Designing a nanobody against a Xanthomonadaceae phytoene/squalene synthase family protein

A tryptophan on one of the helices of this phytoene/squalene synthase family protein is the landmark of the binding site. Around it lie small helical residues, several charged side chains and a neighbouring loop. The binder is a nanobody with three recognition loops, CDR1, CDR2 and CDR3. All structures here are computed, and every verdict on binding is a prediction drawn from scoring a modelled interface, not a measurement.

Target sequence: MKAAMNAPAAEDPPHQHPAQGQPAPGQPVQGQPVQEQALQDFAGKWRARWPEWSVAEVFVPRAQRGVAVAWAALQQELTDAAWGGTDALPGEAKLGWWMEELQGWRQGRRRHPLGLALQRQDAPWAALAASLPGLRDSRERPGDRGEAFDGLLPLAQACAAIDVSLFDPVPGQLPETAVPAIQSSLLEARLVLQGDAAVPLSVVARAMARPGEGAAVEWSRELLAQWPERFGATVPRRLWTALAHTRLQRGDAARPLSPWTALLAAWRGARN

Starting nanobody: EVQLVESGGGLVQAGGSLRLSCVASGISDLTFQLAWYRQPPGNERDWVATIRGSVTSYADSVKGRFTVSRDNAKNTLYLQMNSLEPEDTATYYCWDLIFDIWGQGTLVTVSS

A model of the two together, with the target as the first chain:
């Protein structure tokens, strides 16, 4: 959240060409370089947060890489809004804004730079918008494992449908594990963002009742035990799910993987 | 390029008032979610207020004393701070929640 304290240098000479090089009359010059740079900034924010993606990305077809990063960055914006920060209200406002933005994409309107890469894609953005109230409400600690998974079901369903729309050029069957794989990786991400606050009350209660490793470790073990065999329907999703699984197995989900470990995990995801 | 520039900070006596401004440039009329945060000396940033469209929200510690508003024609966000207390001393930052861009901050010092 604190990453962007220093704004980039403001003045881009979009109109200052040599005397002969004036832009064509009537062409908008302002705004296009700003929007393209802002898109790259969001992609950069994703890559800075997850340096192991630069390793995993080699398994994504070259034509899909830009959309894959933009889609991942959007998901990060949504989950950071829901689970990040100490105050809920700013994140709730951001999720409300995204609901309006995603509805606007369906109507041909776009305000956010991520829309440069995503809006024109034929994907169920309205279903994603409809899932955001549940994501907002999921900030509250779940009571048990069932509630933790169920609270994220609409989001996971929307993500699975969007994944296929973006990355599956041939209509196919969605594996029965596709939605559970997304739920599992979302819960891993939640543990990274909220720490102990992400752990269901039932797990906390069991950990308090006996000396041991702590509630977060026990919850990690339960997530791993529920982790589906298939990591997703599409290559980008399988790569991310494999990385998340490997981070959780390592026992320090908040720390990115080493390049070697990331390569092995990504290779596993690509073949999965 | 997108920039946020805060101004209006300064030294004020307890009980006094200040009005902070945040001017956005490089954003046409796209940003409707601006927020004020503050960082007291030696502490982390605390959320102060948010505006989305016409809807405003405030941290409990400032409700009733601070008012956020904006002028879309000038791309400017305002924070009117009344009944200032020494605990309000901080560097105040404007933040675009959507583009994840911060201004450089403006210092407010409230003397007792």
């Amino acid at each position: 959240m604190k990453a962007a304290m220093n704004a980039p240098a403001a003045e881009d000479p979009p109109h200052q060409h040599p005397a002969q090089g004036q832009p064509a009359p009537g062409q908008p010059v302002q705004g296009q370089p700003v929007q393209e740079q802002a898109l790259q900034d969001f992609a950069g924010k994703w890559r800075a947060r997850w340096p192991e993606w630069s390793v995993a990305e080699v398994f994504v077809p070259r034509a899909q890489r830009g959309v894959a990063v933009a889609w991942a960055a959007l998901q990060q914006e949504l989950t950071d809004a829901a689970w990040g920060g100490t105050d809920a209200l700013p994140g709730e406002a951001k999720l409300g804004w995204w609901m309006e933005e995603l509805q606007g994409w369906r109507q041909g309107r776009r305000r956010h730079p991520l829309g440069l890469a995503l809006q024109r894609q034929d994907a169920p953005w309205a279903a994603l918008a409809a899932s955001l109230p549940g994501l907002r409400d999921s900030r509250e600690r779940p009571g048990d494992r069932g509630e933790a998974f169920d609270g994220l079901l609409p989001l996971a369903q929307a993500c699975a449908a969007i994944d296929v729309s973006l990355f599956d050029p041939v209509p196919g069957q969605l594996p029965e594990t596709a939605v559970p794989a997304i739920q599992s990786s979302l819960l891993e991400a939640r543990l990274v963002l909220q720490g102990d606050a992400a752990v269901p009350l039932s797990v906390v209660a069991r950990a308090m009742a006996r000396p041991g490793e702590g509630a977060a470790v026990e919850w990690s073990r339960e997530l791993l035990a529920q982790w589906p065999e298939r990591f997703g329907a599409t290559v980008p999703r399988r790569l991310w799910t494999a990385l998340a699984h490997t981070r959780l197995q390592r026992g320090d989900a908040a720390r990115p993987l080493s390049p070697w470990t990331a390569l092995l995990a990504a290779w596993r995801g690509a073949r999965n | 390029e997108v920039q946020l520039v805060e101004s209006g900070g300064g030294l004020v006596q307890a009980g006094g008032s200040l009005r902070l401004s945040c001017v956005a440039s490089g954003i046409s009329d796209l940003t409707f979610q601006l927020a004020w945060y503050r960082q007291p000396p030696g502490n982390e940033r605390d959320w102060v207020a948010t505006i989305r469209g016409s809807v405003t929200s405030y941290a409990d510690s400032v409700k009733g004393r601070f008012t956020v508003s904006r002028d879309n024609a000038k791309n400017t966000l305002y924070l009117q701070m009344n009944s200032l207390e020494p605990e309000d001393t901080a560097t105040y930052y404007c933040w675009d929640l959507i583009f994840d861009i911060w201004g450089q901050g403006t210092l407010v010092t409230v003397s007792s």

Residues are numbered sequentially along each chain, not by an antibody scheme. Each step makes one mutation in the best design so far and is compared with it.

Problem 1. What happens when the binder's Gln33, in CDR1, is mutated to Tyr?

Solution. The modelled interface holds level, so the starting design stays. Gln33 hydrogen-bonds to the backbone of target Ala93 and Lys94 and rests against Ala93 and Trp97. Tyrosine keeps only the Trp97 contact, the binder moves, and its Ile98 leaves target His112. Those hydrogen bonds appear dispensable.

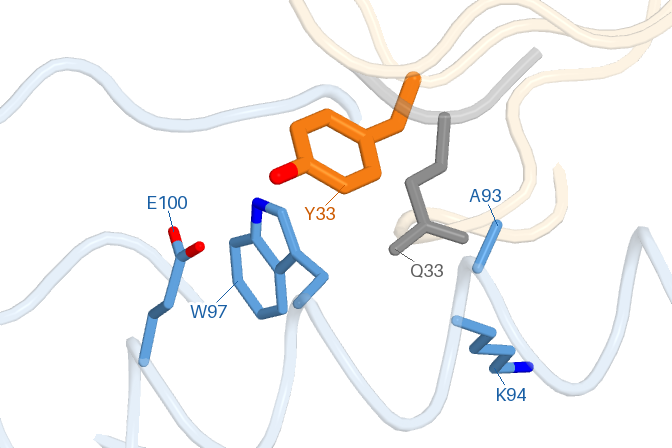
Gln33 to Tyr beside target Ala93, Lys94, Trp97 and Glu100, with the old side chain gray, the new one orange and target residues blue. These views use one predicted model apiece and draw its polar contacts as dashes; the text goes by what most predictions agree on, which may be fewer bonds.

Problem 2. How does Ser57 to Pro, in the binder's CDR2, fare?

Solution. The score is about even, and serine is kept. Both residues lie against target Leu89, although the binder repositions. This contact seems not to need a hydroxyl.

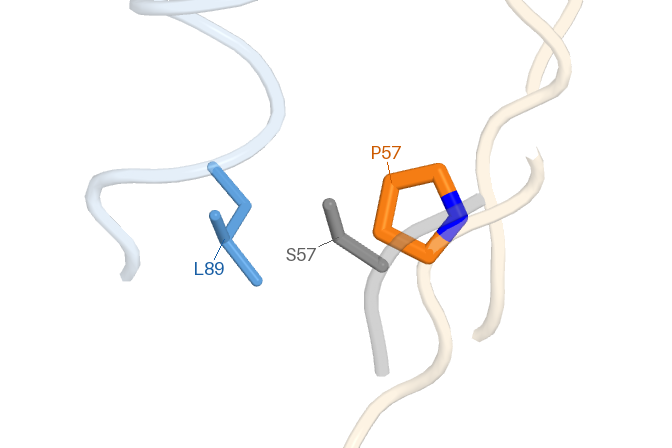
Ser57 to Pro beside target Leu89.

Problem 3. What follows from Leu97 to Val in the binder's CDR3?

Solution. The mutation is expected to hurt and is dropped. Leucine makes a nonpolar contact with target Pro90, whereas the valine variant cannot be placed reliably. The shorter side chain may fail to reach the proline ring.

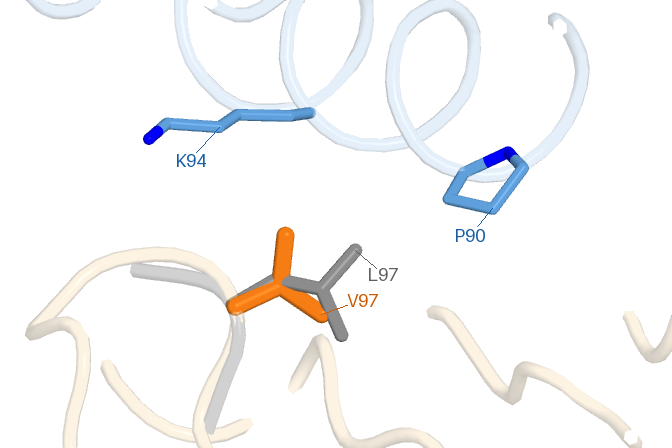
Leu97 to Val, overlaid on the earlier pose, with target Pro90 and Lys94.

Problem 4. What does Phe32 to Val do in the binder's CDR1?

Solution. Predicted binding is essentially unchanged, so Phe32 remains. The binder shifts, but neither side chain makes lasting contact with the target.

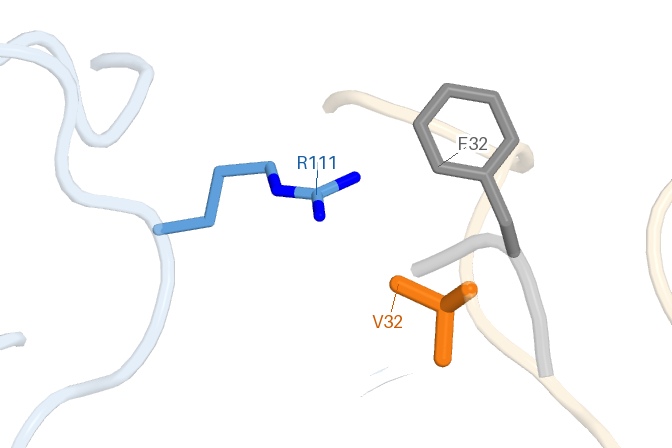
Phe32 to Val near target Arg111.

Problem 5. How does the design respond to Arg52 to Phe in CDR2?

Solution. The modelled interface deteriorates sharply, and arginine stays. It lies along target Ala93, Gly96 and Trp97 and forms a salt bridge with Glu100. With phenylalanine, no dependable binding arrangement emerges. A rigid, neutral ring probably cannot replace a flexible chain ending in a positive charge.

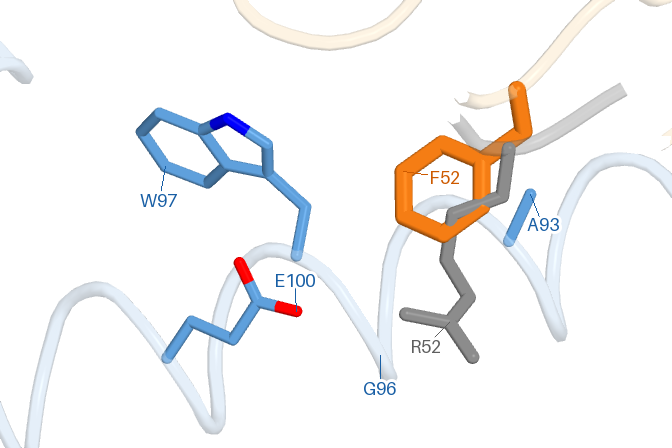
Arg52 to Phe with target Ala93, Gly96, Trp97 and Glu100.

Problem 6. What about Phe32 to Tyr in the binder's CDR1?

Solution. The two designs score alike, and the mutation is left behind. As the binder adjusts, tyrosine meets target Trp97, where phenylalanine has no stable contact. An added contact need not bring a predicted gain.

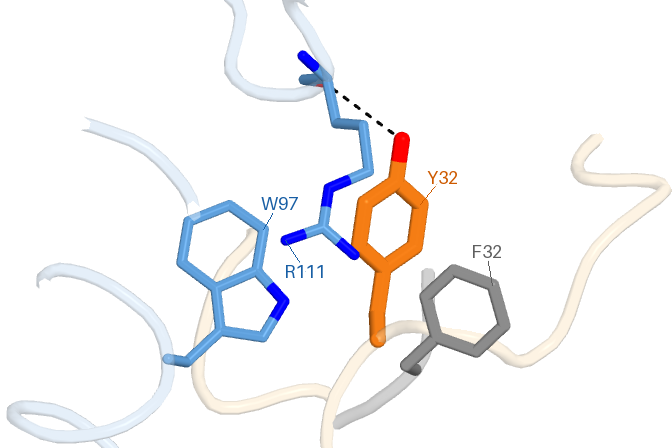
Phe32 to Tyr with target Trp97 and Arg111.

Problem 7. What is the effect of Ile98 to His in the binder's CDR3?

Solution. This variant is expected to be a much weaker binder and is discarded. Isoleucine nestles against target Trp97 and His112, with a backbone hydrogen bond to the latter. The histidine variant's position is uncertain. A flat, polar ring may fit poorly where a branched hydrocarbon sits.

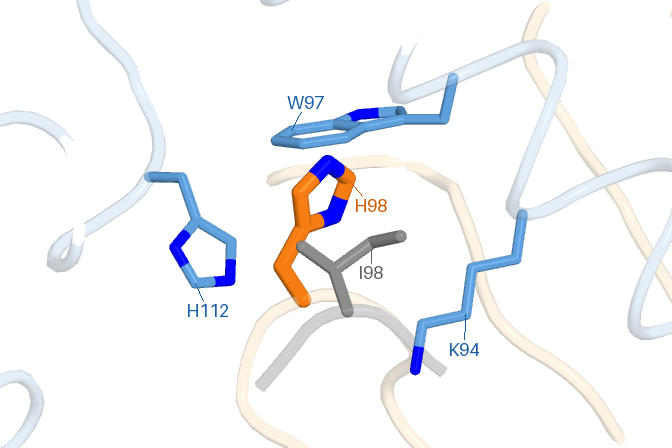
Ile98 to His, overlaid on the earlier pose, with target Lys94, Trp97 and His112.

Problem 8. How does Leu30 to Ser, in the binder's CDR1, compare?

Solution. The modelled interface improves, and this becomes the best design so far. Leucine leans on target Arg111, while with serine a backbone hydrogen bond forms there instead. The binder resettles, and its Ile98 gains contact with target Lys94. The smaller residue may let the loop approach more favourably.

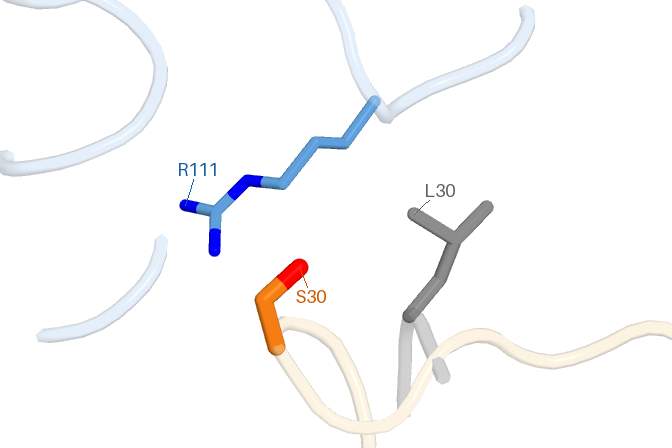
Leu30 to Ser beside target Arg111, with the old binder overlaid on the new pose.

Problem 9. With Ser30 in place, what does Gln33 to Ala do in CDR1?

Solution. It is expected to help greatly and is carried forward. In this background glutamine presses against target Trp97, which alanine only grazes. The binder's Arg52 gains contact with that tryptophan, while its Thr31 loses packing against target Arg111. Removing bulk may make room for Arg52, consistent with the lack of benefit from tyrosine earlier.

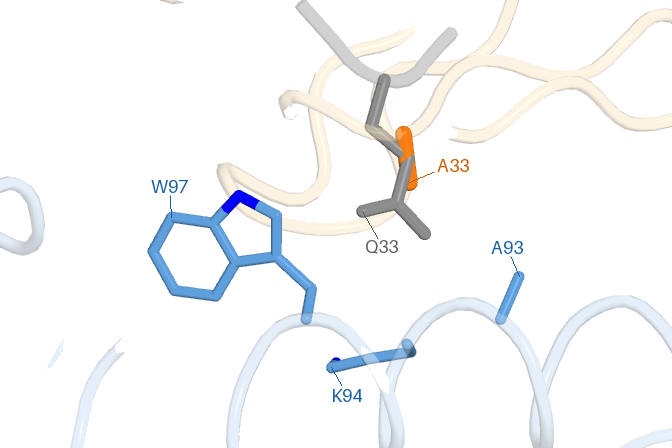
Gln33 to Ala with target Ala93, Lys94 and Trp97.

Problem 10. What comes of Ser57 to Asn in the binder's CDR2?

Solution. The prediction hardly moves, so serine is retained. The binder shifts, but asparagine touches target Leu89 as serine and proline do. The position appears tolerant of modestly sized residues.

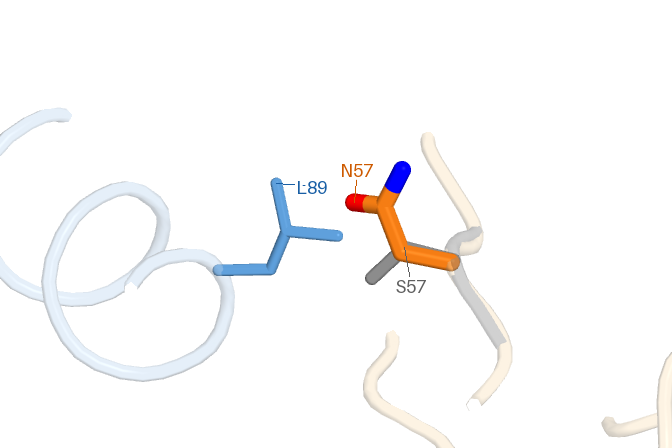
Ser57 to Asn beside target Leu89, with the old binder overlaid on the new pose.

Problem 11. What does Phe99 to Trp do in the binder's CDR3?

Solution. By the score it is a tie, and phenylalanine stays. Both rings rest on target Pro113, and tryptophan also reaches Gln35 and Ala38 as the binder moves. Either aromatic seems adequate over the proline.

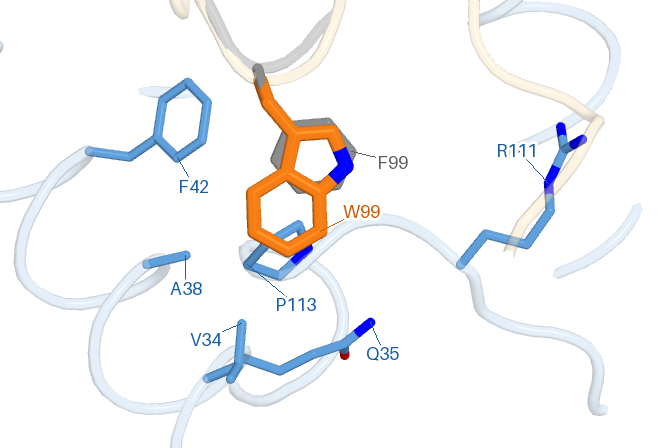
Phe99 to Trp with target Gln35, Ala38, Phe42 and Pro113.

Problem 12. How does Phe32 to Thr, in the binder's CDR1, turn out?

Solution. The variant is superior by the score, so Thr32 joins Ser30 and Ala33. Both old and new side chains merely brush target Trp97, and the contacts do not explain the gain. Similarly sized valine made no difference, though it was tried before the other CDR1 mutations.

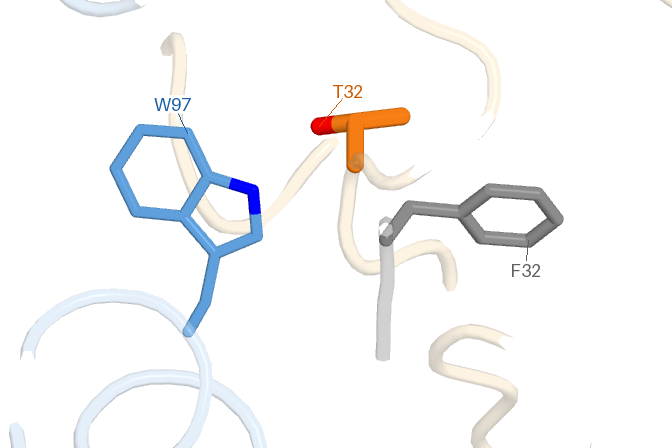
Phe32 to Thr near target Trp97.

Problem 13. What happens with Thr31 to Gln in the binder's CDR1?

Solution. Expected binding is much the same, and threonine is kept. It makes a backbone hydrogen bond with target Trp97 and another hydrogen bond with Arg111, while glutamine only skims both. The binder moves and its Asp100 meets target Phe42, perhaps offsetting the loss.

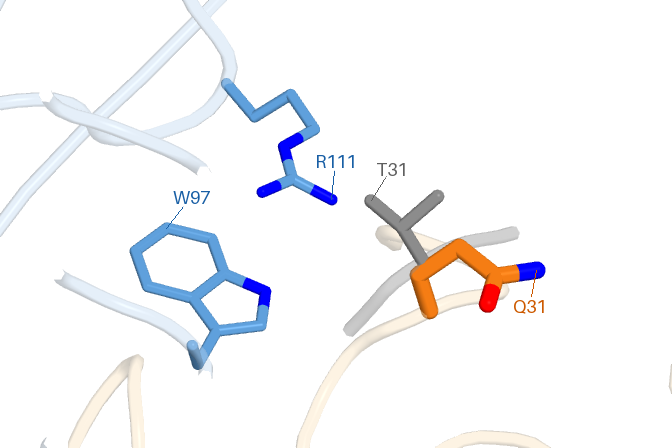
Thr31 to Gln with target Trp97 and Arg111.

Problem 14. What results from Ile27 to Val in the binder's CDR1?

Solution. The modelled interface scores about as before, so isoleucine remains. It lies against target Val34 and Gln35, whereas the shorter valine has no consistent partner. Again the binder shifts and its Asp100 reaches target Phe42, which may compensate.

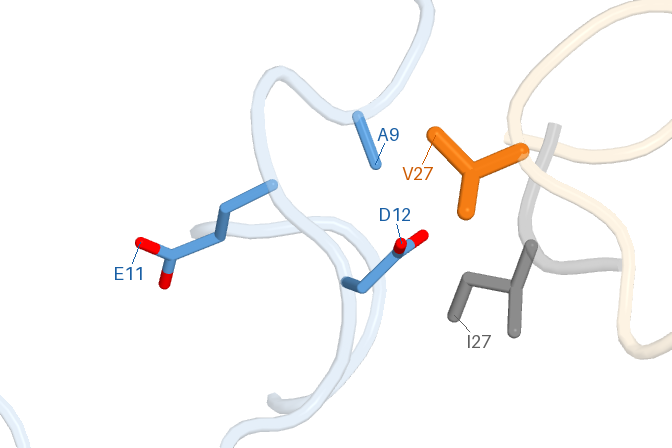
Ile27 to Val with target Ala9, Glu11 and Asp12, the old binder overlaid on the new pose.

Problem 15. How does Thr50 to Val fare in the binder's CDR2?

Solution. The predicted effect is neutral, and the mutation is not adopted. Threonine lightly touches target Pro90 and Ala93. Valine, with a methyl replacing the hydroxyl, sits more firmly against Pro90 in a shifted complex, to no evident advantage.

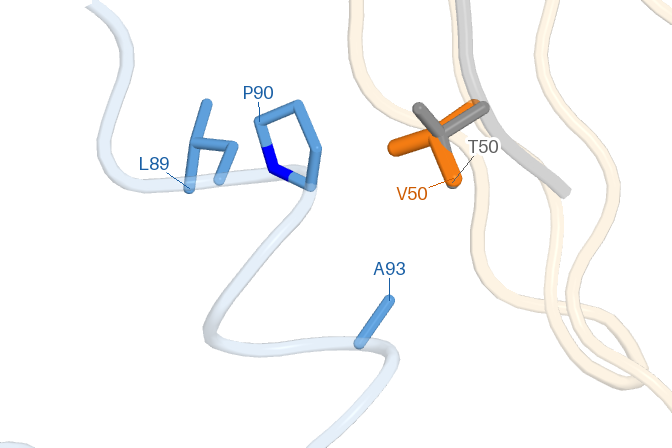
Thr50 to Val with target Leu89, Pro90 and Ala93.

Problem 16. What does Asp100 to Gln do in the binder's CDR3?

Solution. The variant is expected to be a weaker binder, so aspartate stays. Its salt bridge with target Lys45 gives way to hydrogen bonds with Lys45 and Glu77. The binder also moves, and its Ile27 loses target Val34. The neutral amide's two partners apparently do not repay these losses.

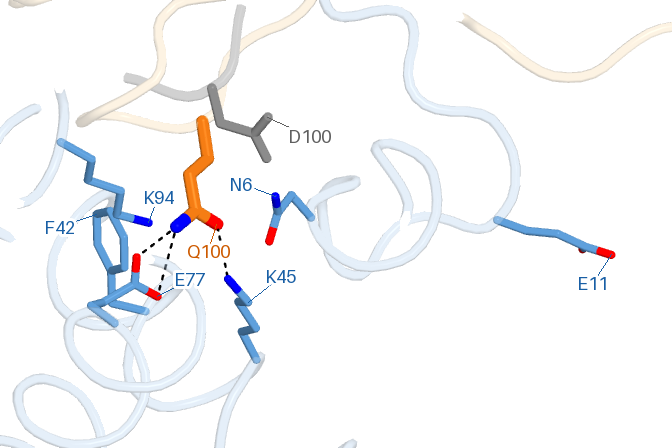
Asp100 to Gln with target Phe42, Lys45, Glu77 and Lys94.

The best design overall combines Leu30 to Ser, Phe32 to Thr and Gln33 to Ala. It is far superior to the start by the score, and its interface is predicted with confidence.

Final nanobody: EVQLVESGGGLVQAGGSLRLSCVASGISDSTTALAWYRQPPGNERDWVATIRGSVTSYADSVKGRFTVSRDNAKNTLYLQMNSLEPEDTATYYCWDLIFDIWGQGTLVTVSS

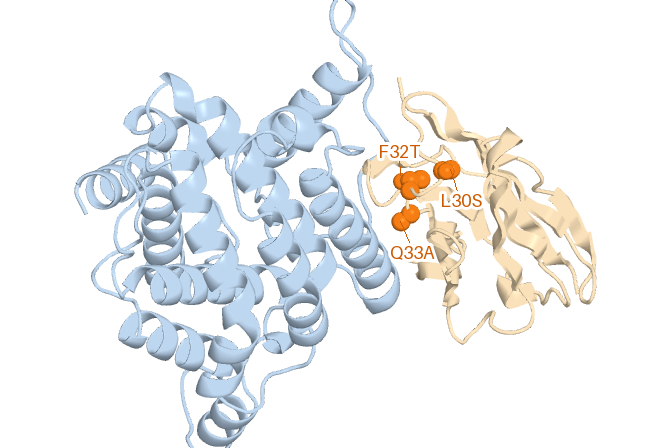
The final complex, with the target pale blue, the binder pale orange and the mutated side chains as orange spheres.

For this target, the predictions favor a binder that surrounds Trp97 without crowding it. Keep arginine at binder position 52 to span target Ala93, Gly96 and Trp97 and pair with Glu100. In CDR3, they favor Leu97 against target Pro90, Ile98 against target Lys94 and Trp97, an aromatic at 99 over target Pro113, and a negative charge at 100 facing target Lys45. The binder's framework Trp47 covers target Asp87, Leu89 and Pro90, although no step tests it.

In the binder's CDR1, the predictions favor small residues: serine at 30, threonine at 32 and especially alanine at 33. Binder positions 27, 31, 50 and 57 tolerate the substitutions tried. Avoid phenylalanine at 52, histidine at 98, shortening Leu97 and neutralizing Asp100, and do not assume that more contacts mean stronger predicted binding.